The target is a GST N-terminal domain-containing protein from Bacillota.

Target sequence: MFQMVGADWCDKCRKAKRVLQEKGLWEQIEYIDYDTPAGKKLAAQLGAEHIPFFVDQGELVEYVGQILHKLTEANLKKSLGLGGGEVFQ

Starting binder sequence: SNFTEKEQKIINQFDEYISKMLPKEKYEKGMKVLEKIKENISKIAKFFEEYKPETIEDIAIVFEILLDELS

Backbone model:
């Protein structure tokens, strides 16, 4: 399961969302507001030093380009019948 | 061999990427991957239909993944 931690006041967060939307990948990401207990807990647990950041099965992924690659890989493997996608779990 | 018009367009996008963007030392490996793309073209075409990779950057990402999975 992939998550994005961000905030509406954050320009980089809005840009990352736009990039993911333009590529049809946003619907595969759970959005978590940084300004909630859940968002702040994730930042503390993973040692995130900026927003937006991403989470791949509990691991920190710092940049949108890395998530683009991971999502594309999962979707492509699913399409080819390789290894099964973990994107929605 | 007979590819649909859509399939041939996809093959051409990868062929152009290999020829113009892939480092020269990876060219032979890239062409082997292209042959595997042709073998799986119907599945790859469905992926293109759903996710619509369009830019050279998108093609690069897809090819790099295929290089790892099909080589």
């Amino acid at each position: 399961m992939f998550q994005m931690v961000g905030a509406d006041w954050c320009d980089k967060c809005r840009k990352a969302k736009r990039v993911l939307q333009e590529k049809g990948l946003w619907e595969q990401i759970e959005y978590i507001d940084y300004d909630t207990p859940a968002g702040k807990k994730l930042a503390a647990q993973l040692g995130a030093e900026h927003i937006p950041f991403f989470v791949d099965q509990g691991e920190l992924v710092e940049y949108v380009g890395q998530i683009l690659h991971k999502l594309t890989e999962a979707n492509l493997k699913k399409s080819l019948g390789l290894g099964g996608g973990e994107v929605f779990q | 061999s007979n590819f649909t018009e859509k399939e041939q367009k996809i093959i051409n996008q990868f062929d152009e990427y290999i020829s113009k963007m892939l480092p020269k030392e990876k060219y032979e490996k890239g062409m082997k991957v292209l042959e595997k793309i042709k073998e799986n073209i119907s599945k790859i075409a469905k992926f293109f239909e759903e996710y619509k990779p369009e830019t050279i950057e998108d093609i690069a990402i897809v090819f790099e993944i295929l290089l790892d999975e099909l080589s």

Every structure and every effect on binding described here is a computational prediction, not a measurement.

The first design puts K43L and L66Y into the starting binder, and the result is predicted to be a far poorer binder. Originally, the binder's Lys43 rests against target Leu80, and its Leu66 against target Leu76. The variant cannot be placed reliably on the target, so there are no new contacts to inspect. A tyrosine may be too bulky beside Leu76, but we cannot separate the two mutations.

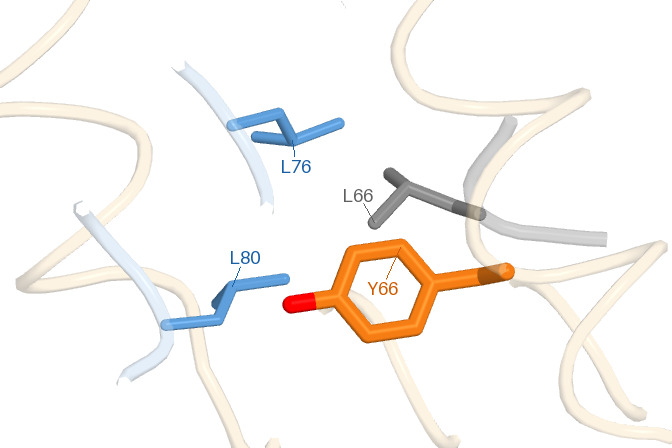
L66Y near target Leu76 and Leu80, with the variant laid onto the earlier design's pose, the old side chain in gray, the new one in orange and target residues in blue. The close-ups each come from a single predicted structure, whose polar contacts are dashed; some don't hold up in repeat predictions, and the text doesn't count them.

With F47L, Y51F and E69A, the binder is expected to bind much less tightly than the starting design. Before mutation, binder Phe47 covers target Asn75, Leu76 and Ser79, binder Tyr51 meets target Leu25 and Asn75, and binder Glu69 forms a salt bridge with target Lys77. No dependable pose emerges afterward. Giving up a ring, a hydroxyl and a charge together may remove too much.

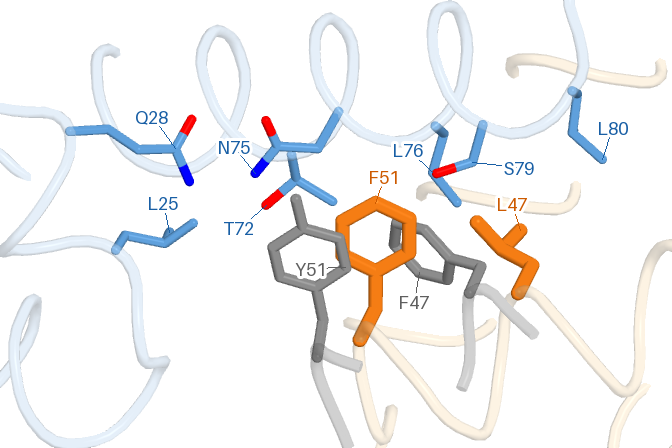
F47L and Y51F, with target residues including Leu25, Asn75, Leu76 and Ser79.

For the K43R, F47L and I61L variant, we'd expect weaker binding than the starting design's. In the binder, Arg43 keeps the contact with target Leu80, Leu61 keeps target His69 and Thr72, and Ile44 now reaches Leu80 too. Binder Leu47 still touches target Asn75 and Leu76 but loses Ser79. The smaller side chain plausibly covers this patch less well than a ring, though no mutation is isolated.

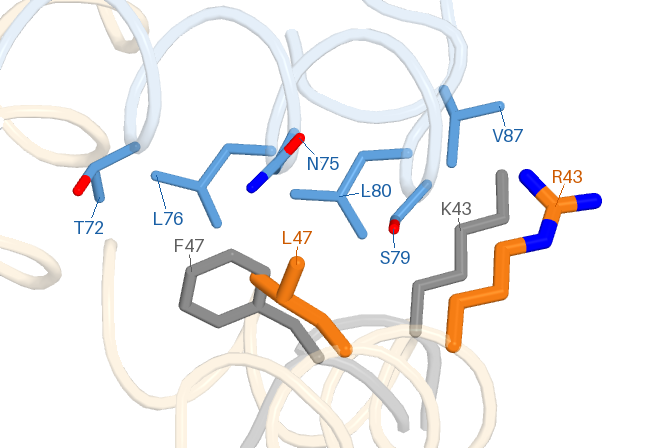
F47L and K43R, with target residues including Asn75, Leu76, Ser79 and Leu80.

Given K43F, Y51G and E69Q, the binder is predicted to underperform the starting design badly, and its position on the target becomes uncertain. The mutations alter the binder's contact with target Leu80, strip away the ring beside target Leu25 and Asn75, and remove the charge paired with target Lys77. Glycine also tends to destabilize helices, so there are several possible causes.

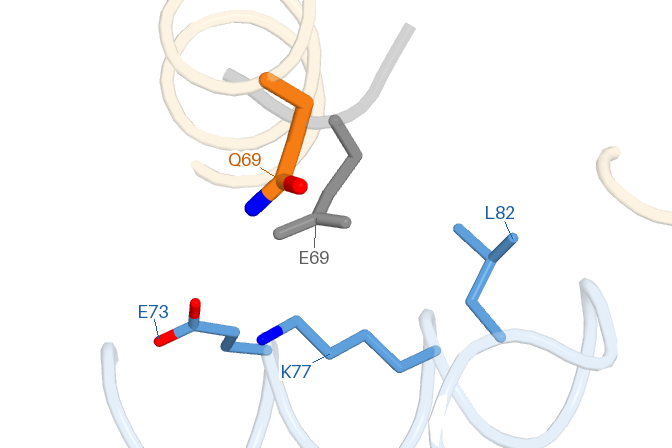
E69Q near target Glu73, Lys77 and Leu82, with the variant laid onto the earlier design's pose.

The pair N40L and V62I seems, in the model, to hurt binding severely. In the starting binder, Asn40 only grazes target Leu80, while Val62 sits against target Leu76. More hydrophobic bulk beside two leucines sounds reasonable, yet the variant finds no convincing pose, and the old contacts do not tell us why.

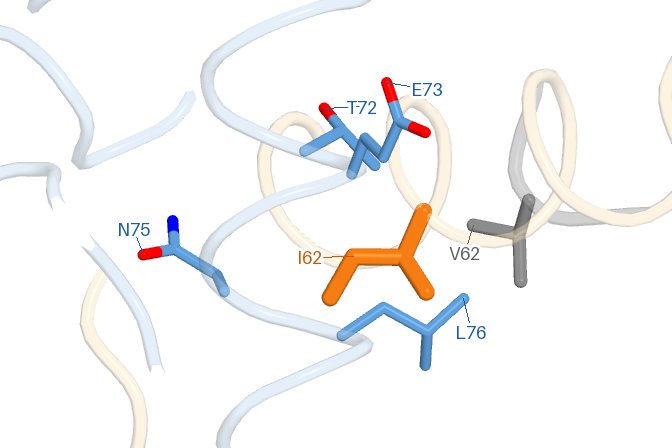
V62I near target Thr72, Glu73, Asn75 and Leu76, with the variant laid onto the earlier design's pose.

L66M has essentially no effect on predicted binding. Binder Met66 keeps leucine's contact with target Leu76 and extends to Leu80, which binder Asn40 now also meets. A flexible hydrophobic chain apparently fits here, but extra contacts need not raise the predicted affinity. We keep the starting design.

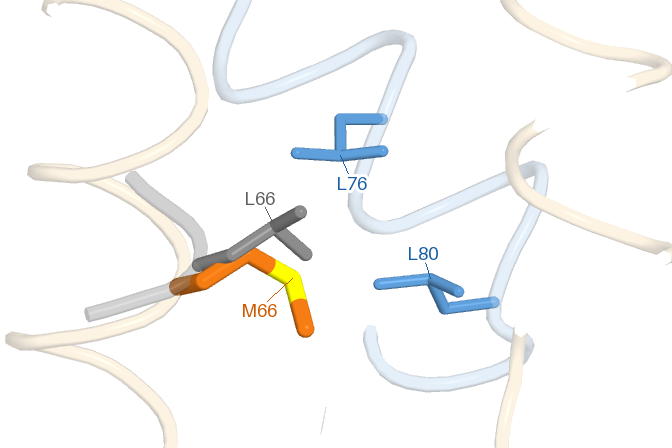
L66M with target Leu76 and Leu80.

V62I alone gives a binder that is predicted to be on par with the starting design. Binder Ile62 lies against target Leu76 as valine does, while neighboring Ile61 loses target Thr72. The extra carbon seems tolerated, but we do not keep it. This suggests that the earlier paired result stems from N40L, alone or in combination.

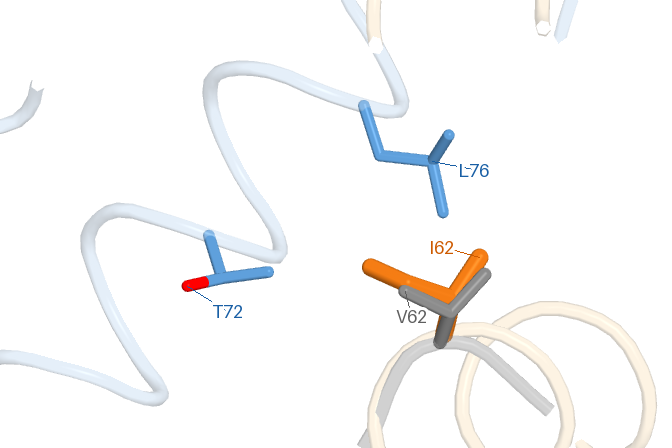
V62I with target Thr72 and Leu76.

With I61L and E69I, the binder is expected to bind more tightly. Binder Leu61 retains target His69 and Thr72. Binder Glu69 has a mixed environment: it pairs with target Lys77 but sits close to the like-charged Glu73. Isoleucine gives up the salt bridge and removes that repulsion, while still lying against Lys77 and Leu82. Elsewhere, binder Asn40 and Ile44 gain target Leu80, and binder Phe47 loses target Ser79.

Nonpolar contact without a charge clash is a plausible explanation. Still, alanine and glutamine also remove this charge, and both appear in poorly performing combinations, so we cannot credit neutralization alone. Both mutations are carried forward in what is now the best design so far.

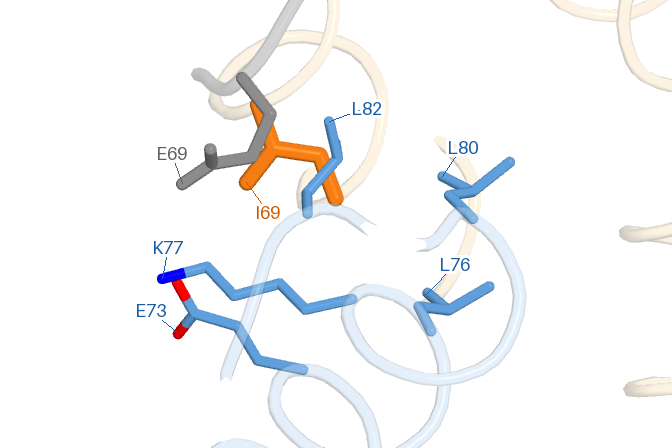
E69I with target residues including Glu73, Lys77 and Leu82.

For the I10V variant, we'd expect binding on par with the best design so far. Position 10 lies in the binder's first helix, and neither side chain makes lasting contact with the target. Trimming one carbon there appears to matter little, and the mutation is set aside.

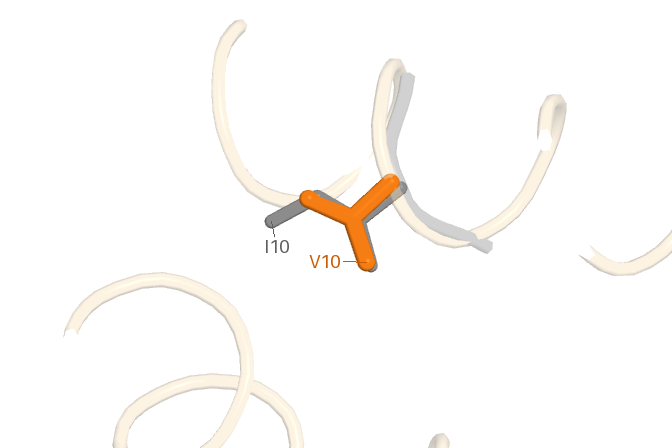
I10V, with no target residue close enough to be drawn.

Carrying E50W, the binder is predicted to outperform the best design so far. Glu50, in the binder's second helix, only brushes target Lys23 and Gly24. Tryptophan settles against both and also reaches target Leu25 and Asn75. Its broad ring seems well suited to lying over a glycine, which leaves the backbone exposed, and beside a hydrophobic leucine. Next door, binder Tyr51 gains both packing and a hydrogen bond with target Thr72. This single mutation earns the credit, and we keep it.

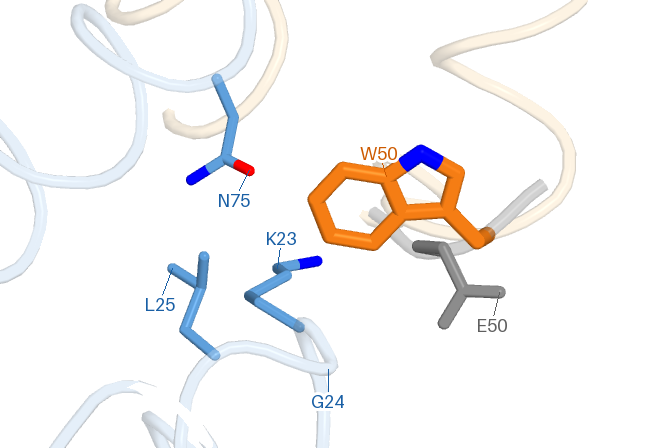
E50W with target Lys23, Gly24, Leu25 and Asn75.

Together, F47L and Y51S seem to hurt predicted binding relative to the Trp50 design. Binder Leu47 preserves the contacts with target Asn75 and Leu76. Binder Ser51, however, hardly reaches target Lys23 and loses tyrosine's packing and hydrogen bond with Thr72. Binder Trp50 also slips off target Lys23 and Leu25, suggesting that the neighboring rings support one another. The binder's Lys43 trades target Leu80 for a backbone hydrogen bond to Ser79, and its Leu70 picks up Leu80, apparently without making up the loss.

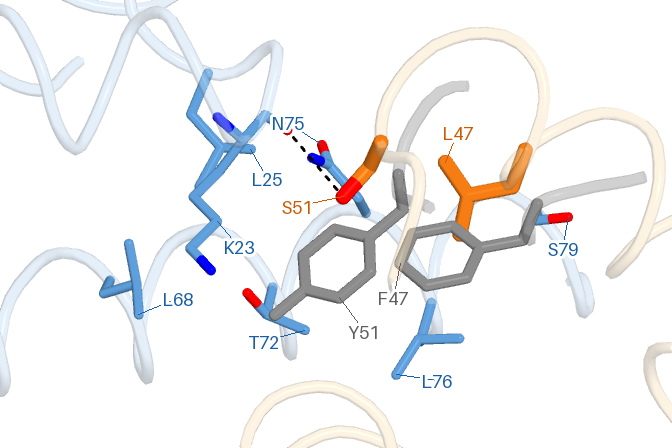
F47L and Y51S, with target residues including Lys23, Thr72, Asn75 and Leu76.

I65T greatly weakens predicted binding. Ile65, in the binder's third helix, spans target His69, Thr72, Glu73 and Leu76. Threonine is similarly branched but smaller and polar, and it loses His69. Although binder Ile69 gains target Glu73, binder Tyr51 loses its hold on target Thr72, and binder Trp50 leaves target Lys23. We can infer that a hydrophobic side chain at position 65 helps seat the wider interface.

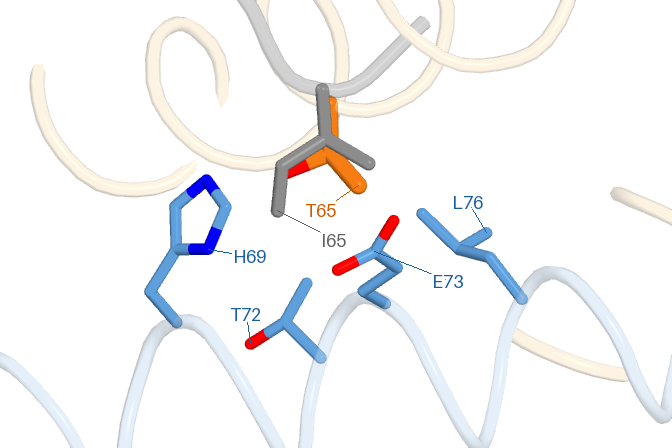
I65T with target His69, Thr72, Glu73 and Leu76.

The combination I10V, I56Q and S71G is predicted to give a better binder than the best design so far. None of these binder positions, in the first helix, third helix and terminal loop respectively, holds a lasting target contact before or after. The contacts therefore do not explain the gain. I10V is modelled as neutral by itself in an earlier design, which hints at the other two or their combination, perhaps acting through the binder's own fold. All three are carried forward.

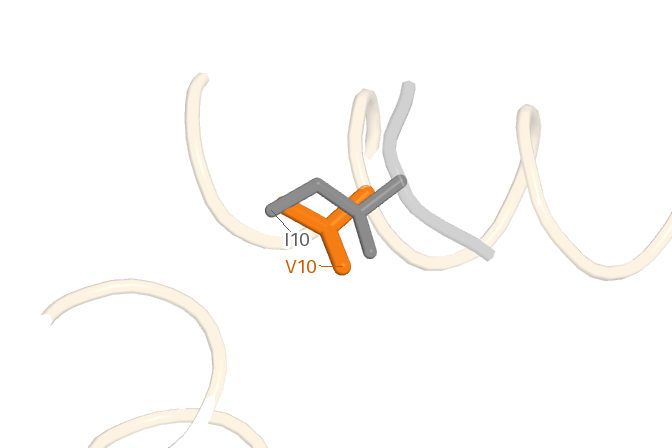
I10V, with no target residue near enough to appear.

With W50D and L61N, the binder is expected to bind far less tightly than the best design so far. Binder Trp50 covers target Gly24, Leu25 and Asn75, whereas aspartate merely skims Glu22, Lys23 and Gly24. Binder Leu61, by now against target Leu68 and His69, becomes an asparagine with no persistent contact. The hydrogen bond from binder Tyr51 to target Thr72 also disappears. Both mutations replace large nonpolar surfaces with short polar groups, and either could be costly.

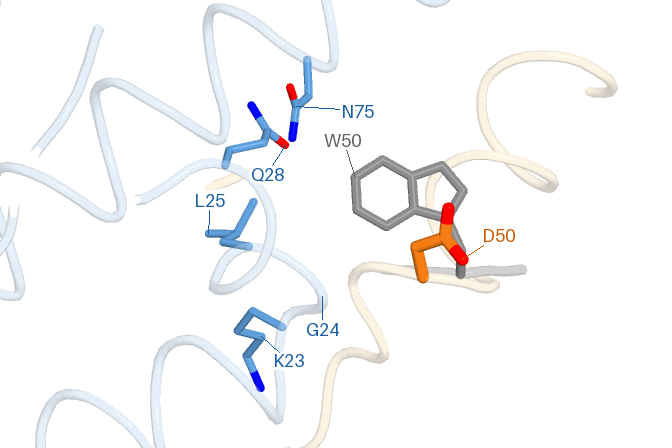
W50D with target residues including Lys23, Gly24, Leu25 and Asn75.

For the F48Y, V62I and I65T variant, we'd expect much weaker binding than for the best design so far. Binder position 48 stays clear of the target with either ring, and binder Ile62 is left with only a glancing touch on target Leu76. Binder Thr65 retains target Glu73 and Leu76 but loses His69 and Thr72, although binder Leu61 picks up the latter. Given its effect alone, I65T is the leading suspect.

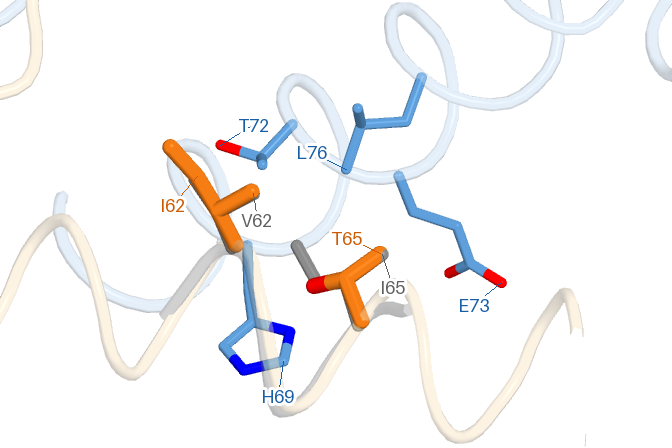
I65T and V62I with target His69, Thr72, Glu73 and Leu76.

Bearing F47M, I65T and L66S, the binder is predicted to fall far short of the best design so far. Binder Met47 maintains contact with target Asn75 and Leu76, but binder Thr65 again loses target His69 and Thr72, and binder Ser66 scarcely reaches Leu76. Other contacts shuffle, with binder Tyr51 moving from target Lys23 and Thr72 toward Leu25. Adjacent polar residues probably make a poor cover for Leu76, though I65T could account for the result by itself.

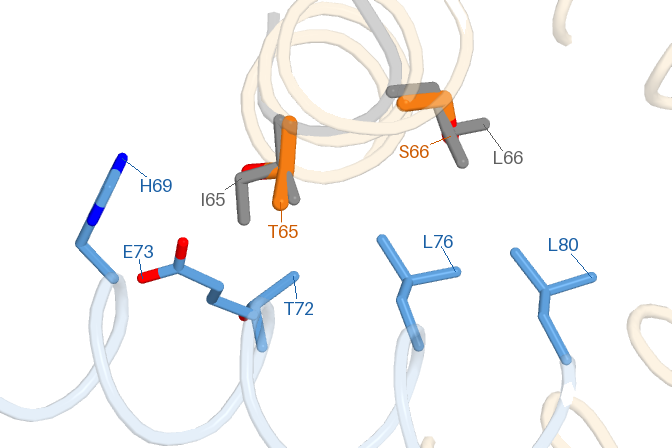
I65T and L66S with target His69, Thr72, Glu73, Leu76 and Leu80.

In the model, K46P, Y51F and I65T seem to hurt binding greatly. Binder position 46 has no stable target contact either way, but proline can disrupt the helix it sits in. Binder Phe51 keeps target Lys23, lacks the hydroxyl for hydrogen bonding to Thr72, and no longer rests against that residue. Binder Thr65 also loses target His69 and Thr72. With I65T present, we cannot tell what the other mutations cost.

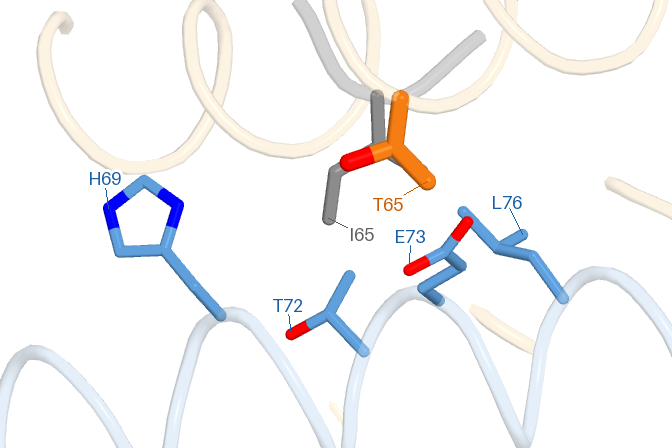
I65T alongside target His69, Thr72, Glu73 and Leu76.

I65T, made alone in the best design so far, sharply weakens predicted binding. Binder Thr65 keeps target Glu73 and Leu76 while letting go of His69 and Thr72. Binder Trp50 loses target Gly24, and binder Tyr51 loses target Lys23. Seeing this outcome in two backgrounds strengthens the inference that position 65 needs isoleucine's nonpolar bulk.

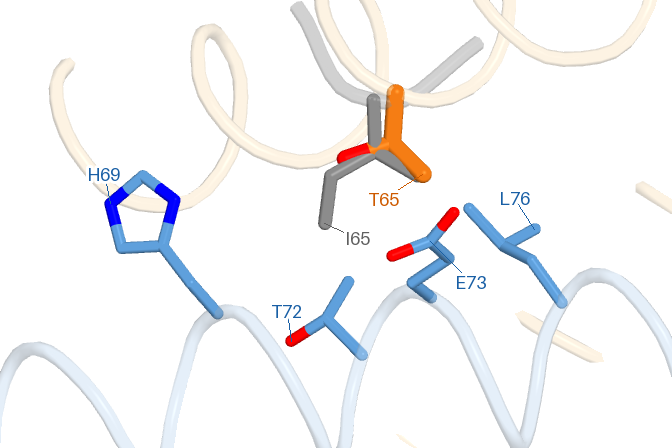
I65T and the nearby target residues His69, Thr72, Glu73 and Leu76.

The best design overall carries I10V, E50W, I56Q, I61L, E69I and S71G. It has a confidently modelled interface and is predicted to bind far better than the starting design.

Final binder sequence: SNFTEKEQKVINQFDEYISKMLPKEKYEKGMKVLEKIKENISKIAKFFEWYKPETQEDIALVFEILLDILG

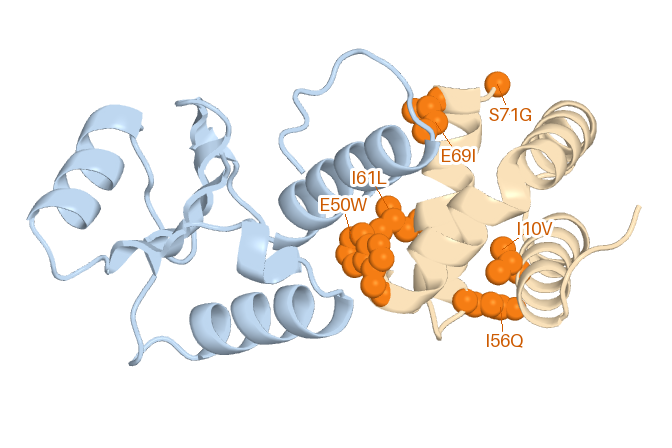
The whole final complex, with the target pale blue, the binder pale orange and the side chains that differ from the start as orange spheres.

For this target, the predictions favor a largely hydrophobic face built from the binder's second and third helices. The clearest evidence supports binder Ile65 across target His69, Thr72, Glu73 and Leu76, and binder Trp50 over target Gly24, Leu25 and Asn75. Binder Phe47, Val62 and Leu66 surround target Leu76, and isoleucine at 62 or methionine at 66 is tolerated singly in the starting design. Binder Leu61, by target Leu68 and His69, and binder Ile69, by target Lys77, are favored as a pair, while binder Asn40, Lys43 and Ile44 border target Leu80.

Polar contacts complete the modelled interface. Binder Tyr51 hydrogen-bonds to target Thr72, and target Lys23 forms a salt bridge with binder Asp58 and a backbone hydrogen bond with binder Lys52. The Asp58 and Lys52 contacts are not tested by mutation.

Above all, the predictions argue against threonine at binder position 65. With less certainty, because these mutations come only in combinations, they also disfavor shrinking the rings at 47, 50 and 51, placing short polar residues at 61 or 66, and adding hydrophobic residues at 40 or 43.